# Tuning a minibinder against a universal stress protein

The target is a universal stress protein from Rhodospirillaceae.

Target sequence: MTRETTADTKGNVRADRRRTKFLTVVDDTPESRVALRFAASRAAKVGGGVAVLRVIQAGDDNQQWLAVAEAMREEARDEAERLLRDLAAQVKERTGLVPEVIIREGTLRSELLRLITEDPDIRILVLGAAPGPDGPGPLVTALAGQMPGDFRIPVTVVPGKLTDEEIEQLT

Starting binder: SLQLYFLFFKYKKGDKVVKGQKRKVKVKDLDFKEVVLEIEVLEVFPVDDEDNKRVIALVKYKDKDGNEFVTYFIAIEVD

Structure prediction before any mutation:
Amino acid sequence: MTRETTADTKGNVRADRRRTKFLTVVDDTPESRVALRFAASRAAKVGGGVAVLRVIQAGDDNQQWLAVAEAMREEARDEAERLLRDLAAQVKERTGLVPEVIIREGTLRSELLRLITEDPDIRILVLGAAPGPDGPGPLVTALAGQMPGDFRIPVTVVPGKLTDEEIEQLT
Amino acid sequence: SLQLYFLFFKYKKGDKVVKGQKRKVKVKDLDFKEVVLEIEVLEVFPVDDEDNKRVIALVKYKDKDGNEFVTYFIAIEVD
Repeated sequence: MTRETTADTKGNVRADRRRTKFLTVVDDTPESRVALRFAASRAAKVGGGVAVLRVIQAGDDNQQWLAVAEAMREEARDEAERLLRDLAAQVKERTGLVPEVIIREGTLRSELLRLITEDPDIRILVLGAAPGPDGPGPLVTALAGQMPGDFRIPVTVVPGKLTDEEIEQLT
Repeated sequence: SLQLYFLFFKYKKGDKVVKGQKRKVKVKDLDFKEVVLEIEVLEVFPVDDEDNKRVIALVKYKDKDGNEFVTYFIAIEVD
């Protein structure tokens, strides 16, 4: 319920380092939770903010019944809202920060690029990598293939096996 | 202590990133300071991009205290 406070008159920002907002993307993997904890811990220590993005991919399902398709979309959105509320509460308990939570429908590439363009205070993207040698997990894999080489903010990948103690030490 | 870096480094066409390779890469730390990092490439994973300009590399590197870490970088071909 805090969307209005993020749309203030600061659209004319001249000092792009007044507040650094760390963006993370949350899916269902445990490494995305580690990334969020890392971003929140670092933001708290440097006086920055946190934004959390959940993208609900628009389905090209074969469901021909509009009522069923709408129910599935509504359920996905309700689930995302519950997840982000829980994660926001955890961030607040651990760090005192109130994260900006953002739910979008679309493709990860489109919605991530649009968000970064819309909000110049987003300065760093933090992602979590799956532990082990079998690949970095779905978010890093998707972004490696989809993000252009001219992506204008830094991206940091943190190991998904970091403990809370390690996160505190690194941030 | 563990140091984390931004995940992208660039490499020139013809200087491919391959498994088993040791190489130096320029990356930025979390304070945006450019750092040269010596990495050992443990695995290379393909990326589904149209230009075949990218790979995901699982790499090993050491911090300034000699501790070894394993992480993923995205390597981007330039030129």

All structures and binding changes described here are computed predictions, unconfirmed by measurement.

## The binder's fifth strand and N-terminal loop

The binder carrying Ile74 to Tyr is predicted to underperform the starting design, which remains the current lead. Ile74, on the binder's fifth strand, rests against Ala144 in a target helix. With tyrosine there is no reliable bound pose, so it is only a guess that the ring is too bulky.

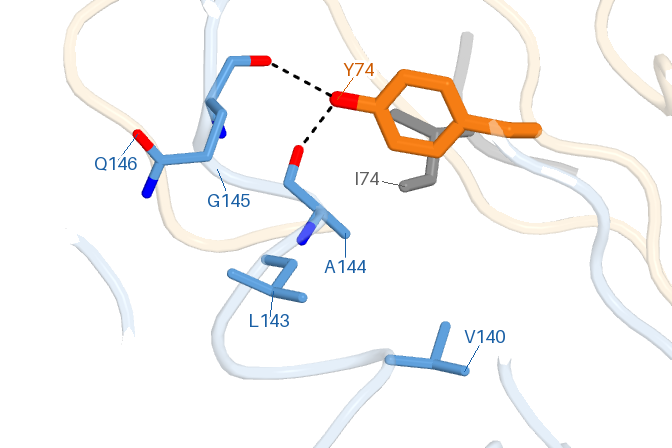
Ile74 to Tyr, with the old side chain in gray, the new one in orange and target residues, including Val140, Leu143 and Ala144, in blue. In every panel, a dashed line is a polar contact in that particular model; the discussion ignores those that don't recur across predictions.

No effect on affinity is expected from Tyr5 to Phe, and it is not kept. Either ring in the binder's N-terminal loop only grazes the target near Val155 and Thr156, so the hydroxyl seems dispensable.

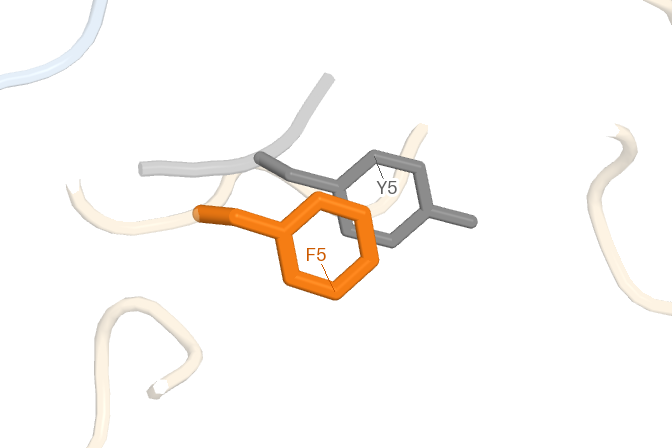
Tyr5 to Phe, with no target residue close enough to draw.

The Ile74 to Lys variant is predicted to bind less strongly, again without a dependable pose. Since both tyrosine and lysine fall short, the surface at target Ala144 may prefer a compact, nonpolar partner.

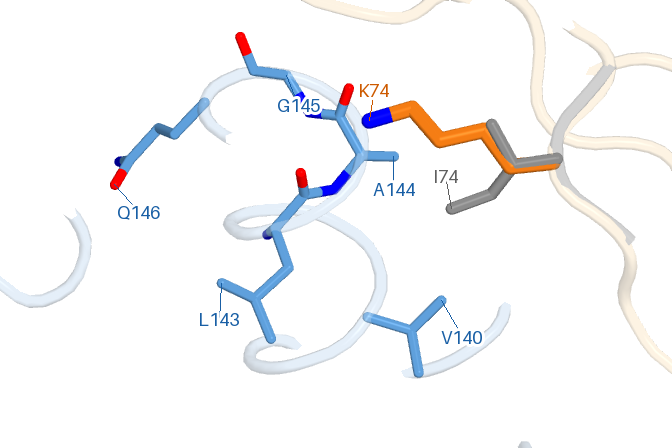
Ile74 to Lys, laid onto the earlier design's pose, near target Val140, Leu143 and Ala144.

With Thr71 to Asn, the binder is predicted to far outperform the current lead and takes its place. Threonine on the fifth strand only brushes target Val157, whereas asparagine hydrogen-bonds to that residue's backbone and sits against target Pro159. The amide's longer reach probably explains the gain, which comes even though binder Phe8 loses contact with target Val155.

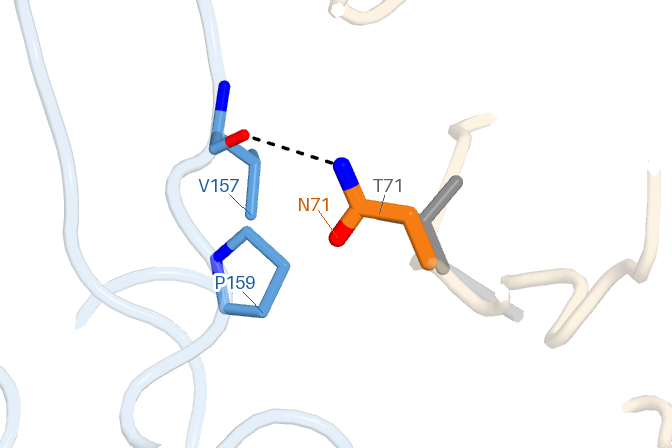
Thr71 to Asn beside target Val157 and Pro159.

The computed effect of Phe69 to Leu on affinity is detrimental, so the current lead stands. Neither side chain at this fifth-strand position touches the target consistently, leaving the drop unexplained.

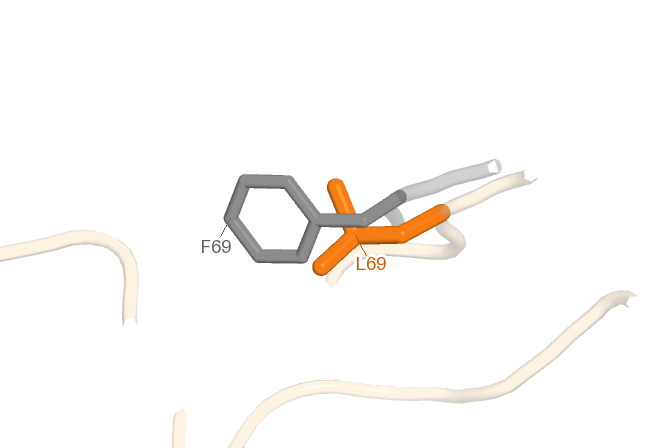
Phe69 to Leu, with no target residue near enough to appear.

## The target loop around Gly135

The Tyr72 to Trp variant is expected to bind far less strongly. Tyr72, on the binder's fifth strand, lies against target Ala129, Gly135 and Pro136 and hydrogen-bonds to the backbone of Gly132 and Gly135. Tryptophan still covers the loop but makes neither bond, and binder Phe45 loses touch with Gly135. Glycines leave the backbone accessible, which may be why a ring tipped with a hydroxyl suits this spot.

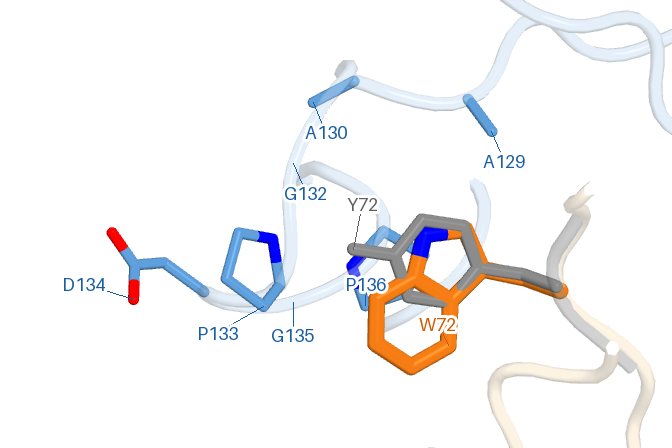
Tyr72 to Trp with target Ala129, Gly132, Pro133, Gly135 and Pro136.

The binder with Phe45 to Tyr trails the current lead in modelled binding. Phe45, on its third strand, rests on target Asp134 and Gly135, while tyrosine keeps only Gly135. Contacts also shift around binder Leu4, Phe6 and Leu30, suggesting that the added hydroxyl disturbs the wider fit.

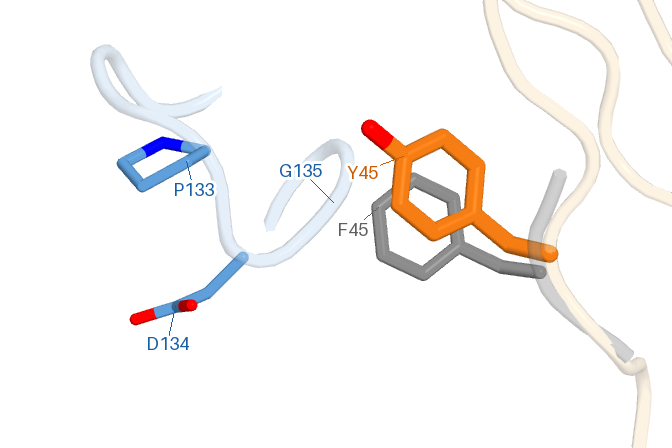
Phe45 to Tyr beside target Pro133, Asp134 and Gly135.

For Phe45 to Thr, the predicted effect on affinity is strongly detrimental. No trustworthy pose emerges, but a short, polar side chain probably cannot replace a flat ring lying against the loop.

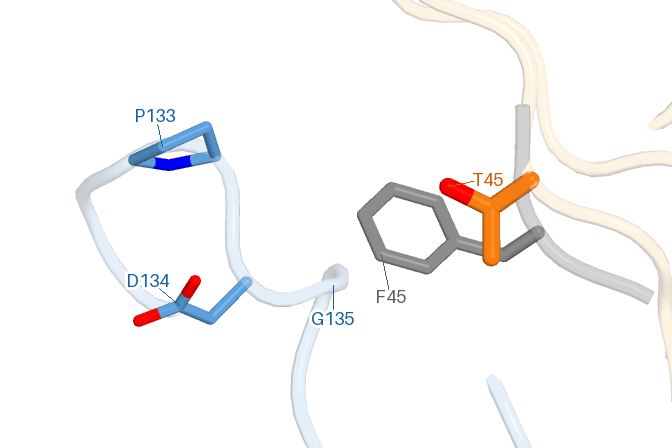
Phe45 to Thr near target Pro133, Asp134 and Gly135.

## The target strand around Thr156 and its neighbors

The Leu30 to Phe variant is predicted to bind less strongly. Both residues at this binder loop position touch target Phe38 and Thr156, but with phenylalanine, the adjacent binder Asp31 loses its salt bridge to target Arg42. The ring gains no new partner and may push the charged pair apart.

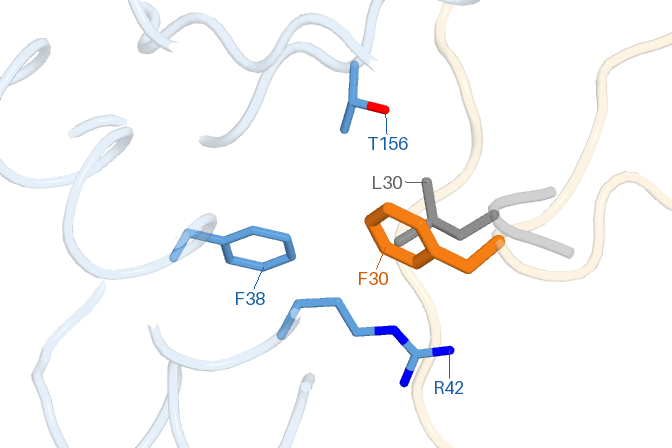
Leu30 to Phe with target Phe38, Arg42 and Thr156.

Carrying Leu7 to Ala, the binder far outperforms the current lead in predicted binding, and the mutation is kept alongside Asn71. This loop residue retains its backbone hydrogen bond with target Val155 and its contact with Val157. It gives up packing against Val155, and binder Tyr5 loses a backbone hydrogen bond to target Thr156. These losses do not explain the gain, though a smaller side chain might let the two backbones settle together more easily.

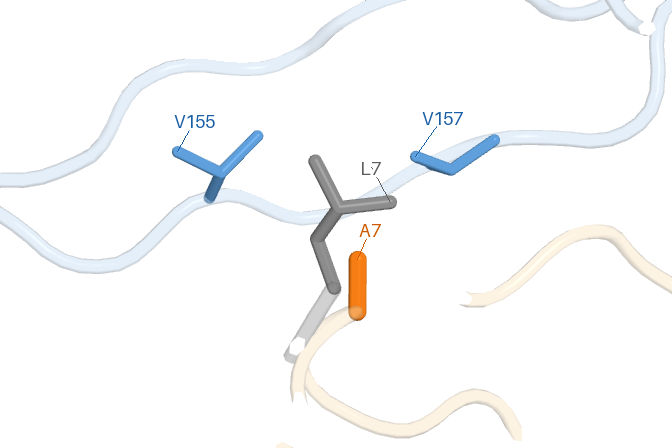
Leu7 to Ala beside target Val155 and Val157.

## The target helices at Ala144 and Leu170

Val47 to Glu has essentially no expected effect on affinity and is not carried forward. Valine in this binder loop touches target Ala144, while glutamate finds no steady partner. Binder Ile74 also leaves Ala144, but binder Asn52 reaches target Gly145, and binder Arg54 trades hydrogen bonds to the backbone of Ala144 and Met147 for one to Gly145. The gains and losses may simply cancel.

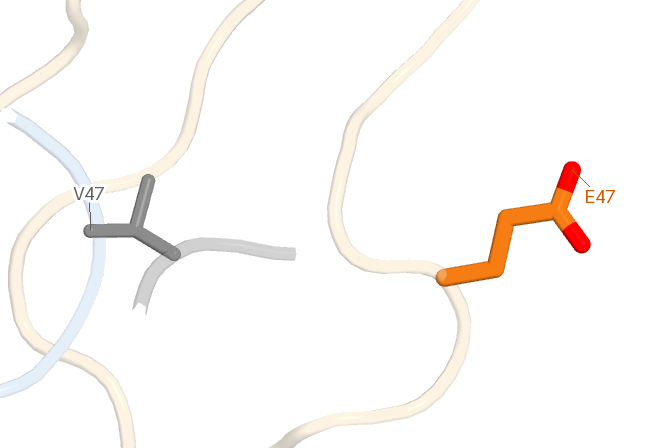
Val47 to Glu, with the old binder laid onto the new pose and no target residue close enough to draw.

Made on the current lead, the Phe69 to Leu variant is predicted to bind more strongly, and it takes over. Where phenylalanine has no lasting contact, leucine now meets target Leu170, a natural hydrophobic pairing. Binder Phe6 also gains contact with target Val155, and binder Asn71 packs against Val157. The only sequence difference from the earlier, unfavorable attempt is Ala7, which may seat the binder so that Leu170 comes within reach.

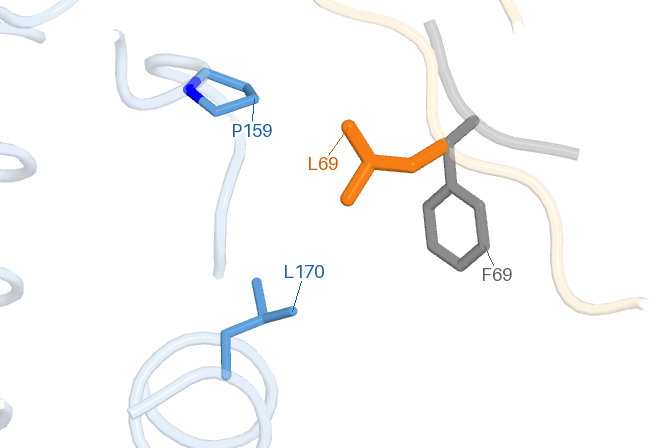
Phe69 to Leu with target Pro159 and Leu170.

## The Gly135 loop and the binder's N-terminus

With Tyr72 to Arg, the binder is predicted to fall far short of the current lead. It has no convincing pose to inspect. Arginine can donate hydrogen bonds, but its flexible, charged chain is probably a poor substitute for tyrosine's ring against the target loop.

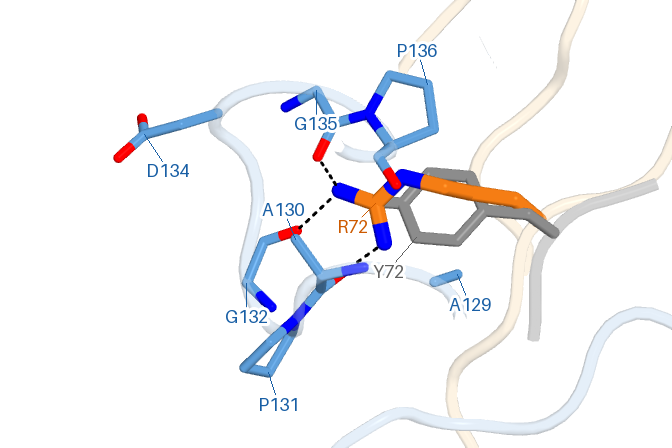
Tyr72 to Arg near target Ala129, Gly132, Gly135 and Pro136.

The modelled effect of Gln3 to Glu on affinity is strongly detrimental. Both residues, in the binder's N-terminal loop, merely skim target Leu170, so local contacts offer no explanation. Farther off, binder Phe8 leaves target Pro148, and binder Arg54 swaps its hold on target Gly145 for a hydrogen bond to the Ala144 backbone. The new negative charge might alter how the binder sits.

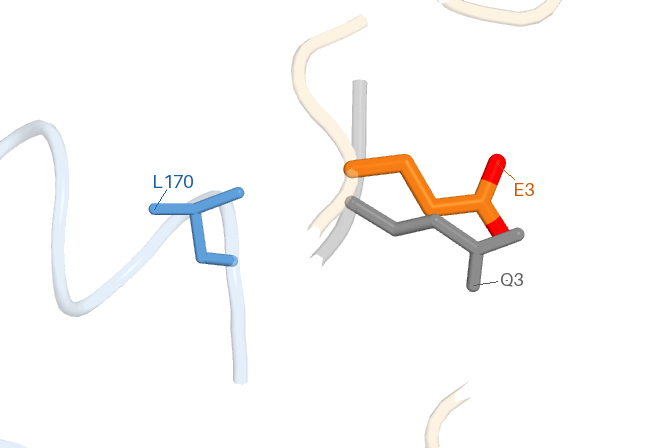
Gln3 to Glu beside target Leu170.

The Phe45 to Leu variant is expected to bind far less strongly. Phenylalanine's packing against target Asp134 and Gly135 gives way to glancing contact with the loop. Binder Leu69 also loses target Leu170, and binder Tyr72 loses Ala129. Together with the tyrosine and threonine variants, this suggests that the position needs a plain aromatic ring.

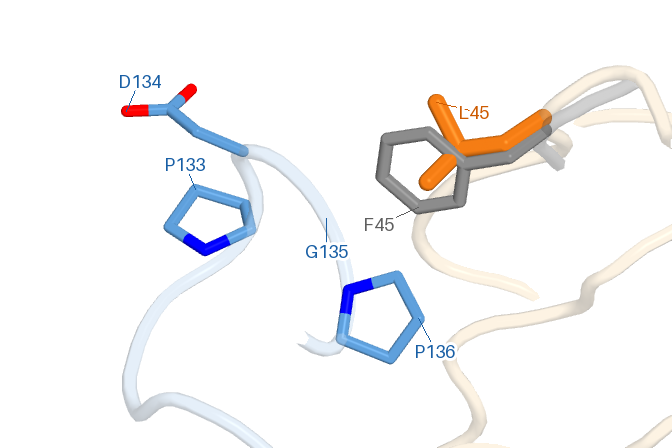
Phe45 to Leu with target Pro133, Asp134, Gly135 and Pro136.

## The whole interface

The best design combines Thr71 to Asn, Leu7 to Ala and Phe69 to Leu. It is predicted to bind far better than the start, with a confidently modelled interface.

Final binder: SLQLYFAFFKYKKGDKVVKGQKRKVKVKDLDFKEVVLEIEVLEVFPVDDEDNKRVIALVKYKDKDGNELVNYFIAIEVD

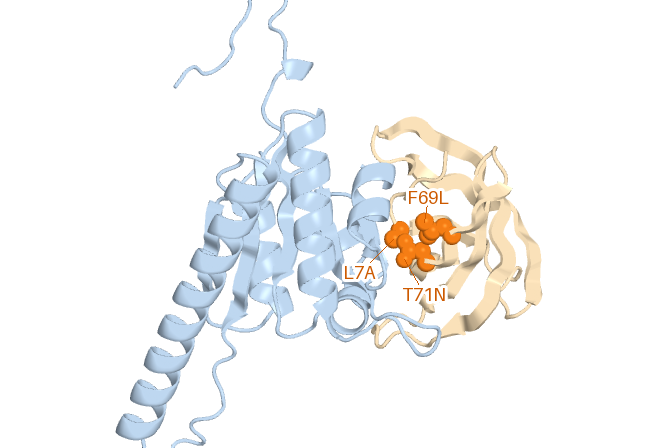
The final complex, with the target in pale blue, the binder in pale orange and the side chains that differ from the start as orange spheres.

Along the target strand from Val155 to Pro159, the predictions favor hydrogen bonds to the backbone, made by a small Ala7 and by Asn71. Hydrophobic binder residues Leu4, Phe6, Leu30 and Phe32 surround this patch, while Asp31 pairs with target Arg42. Binder Leu69 adds contact with target Leu170, but helps only in the design carrying Ala7.

At the target's Gly135 loop, the predictions favor phenylalanine at binder position 45 and tyrosine, with its hydrogen-bonding hydroxyl, at 72. Against target Ala144 they favor nonpolar isoleucine at 74. They argue against replacing either of those rings, placing tyrosine or lysine at 74, enlarging Leu30 to phenylalanine, or putting glutamate at 3.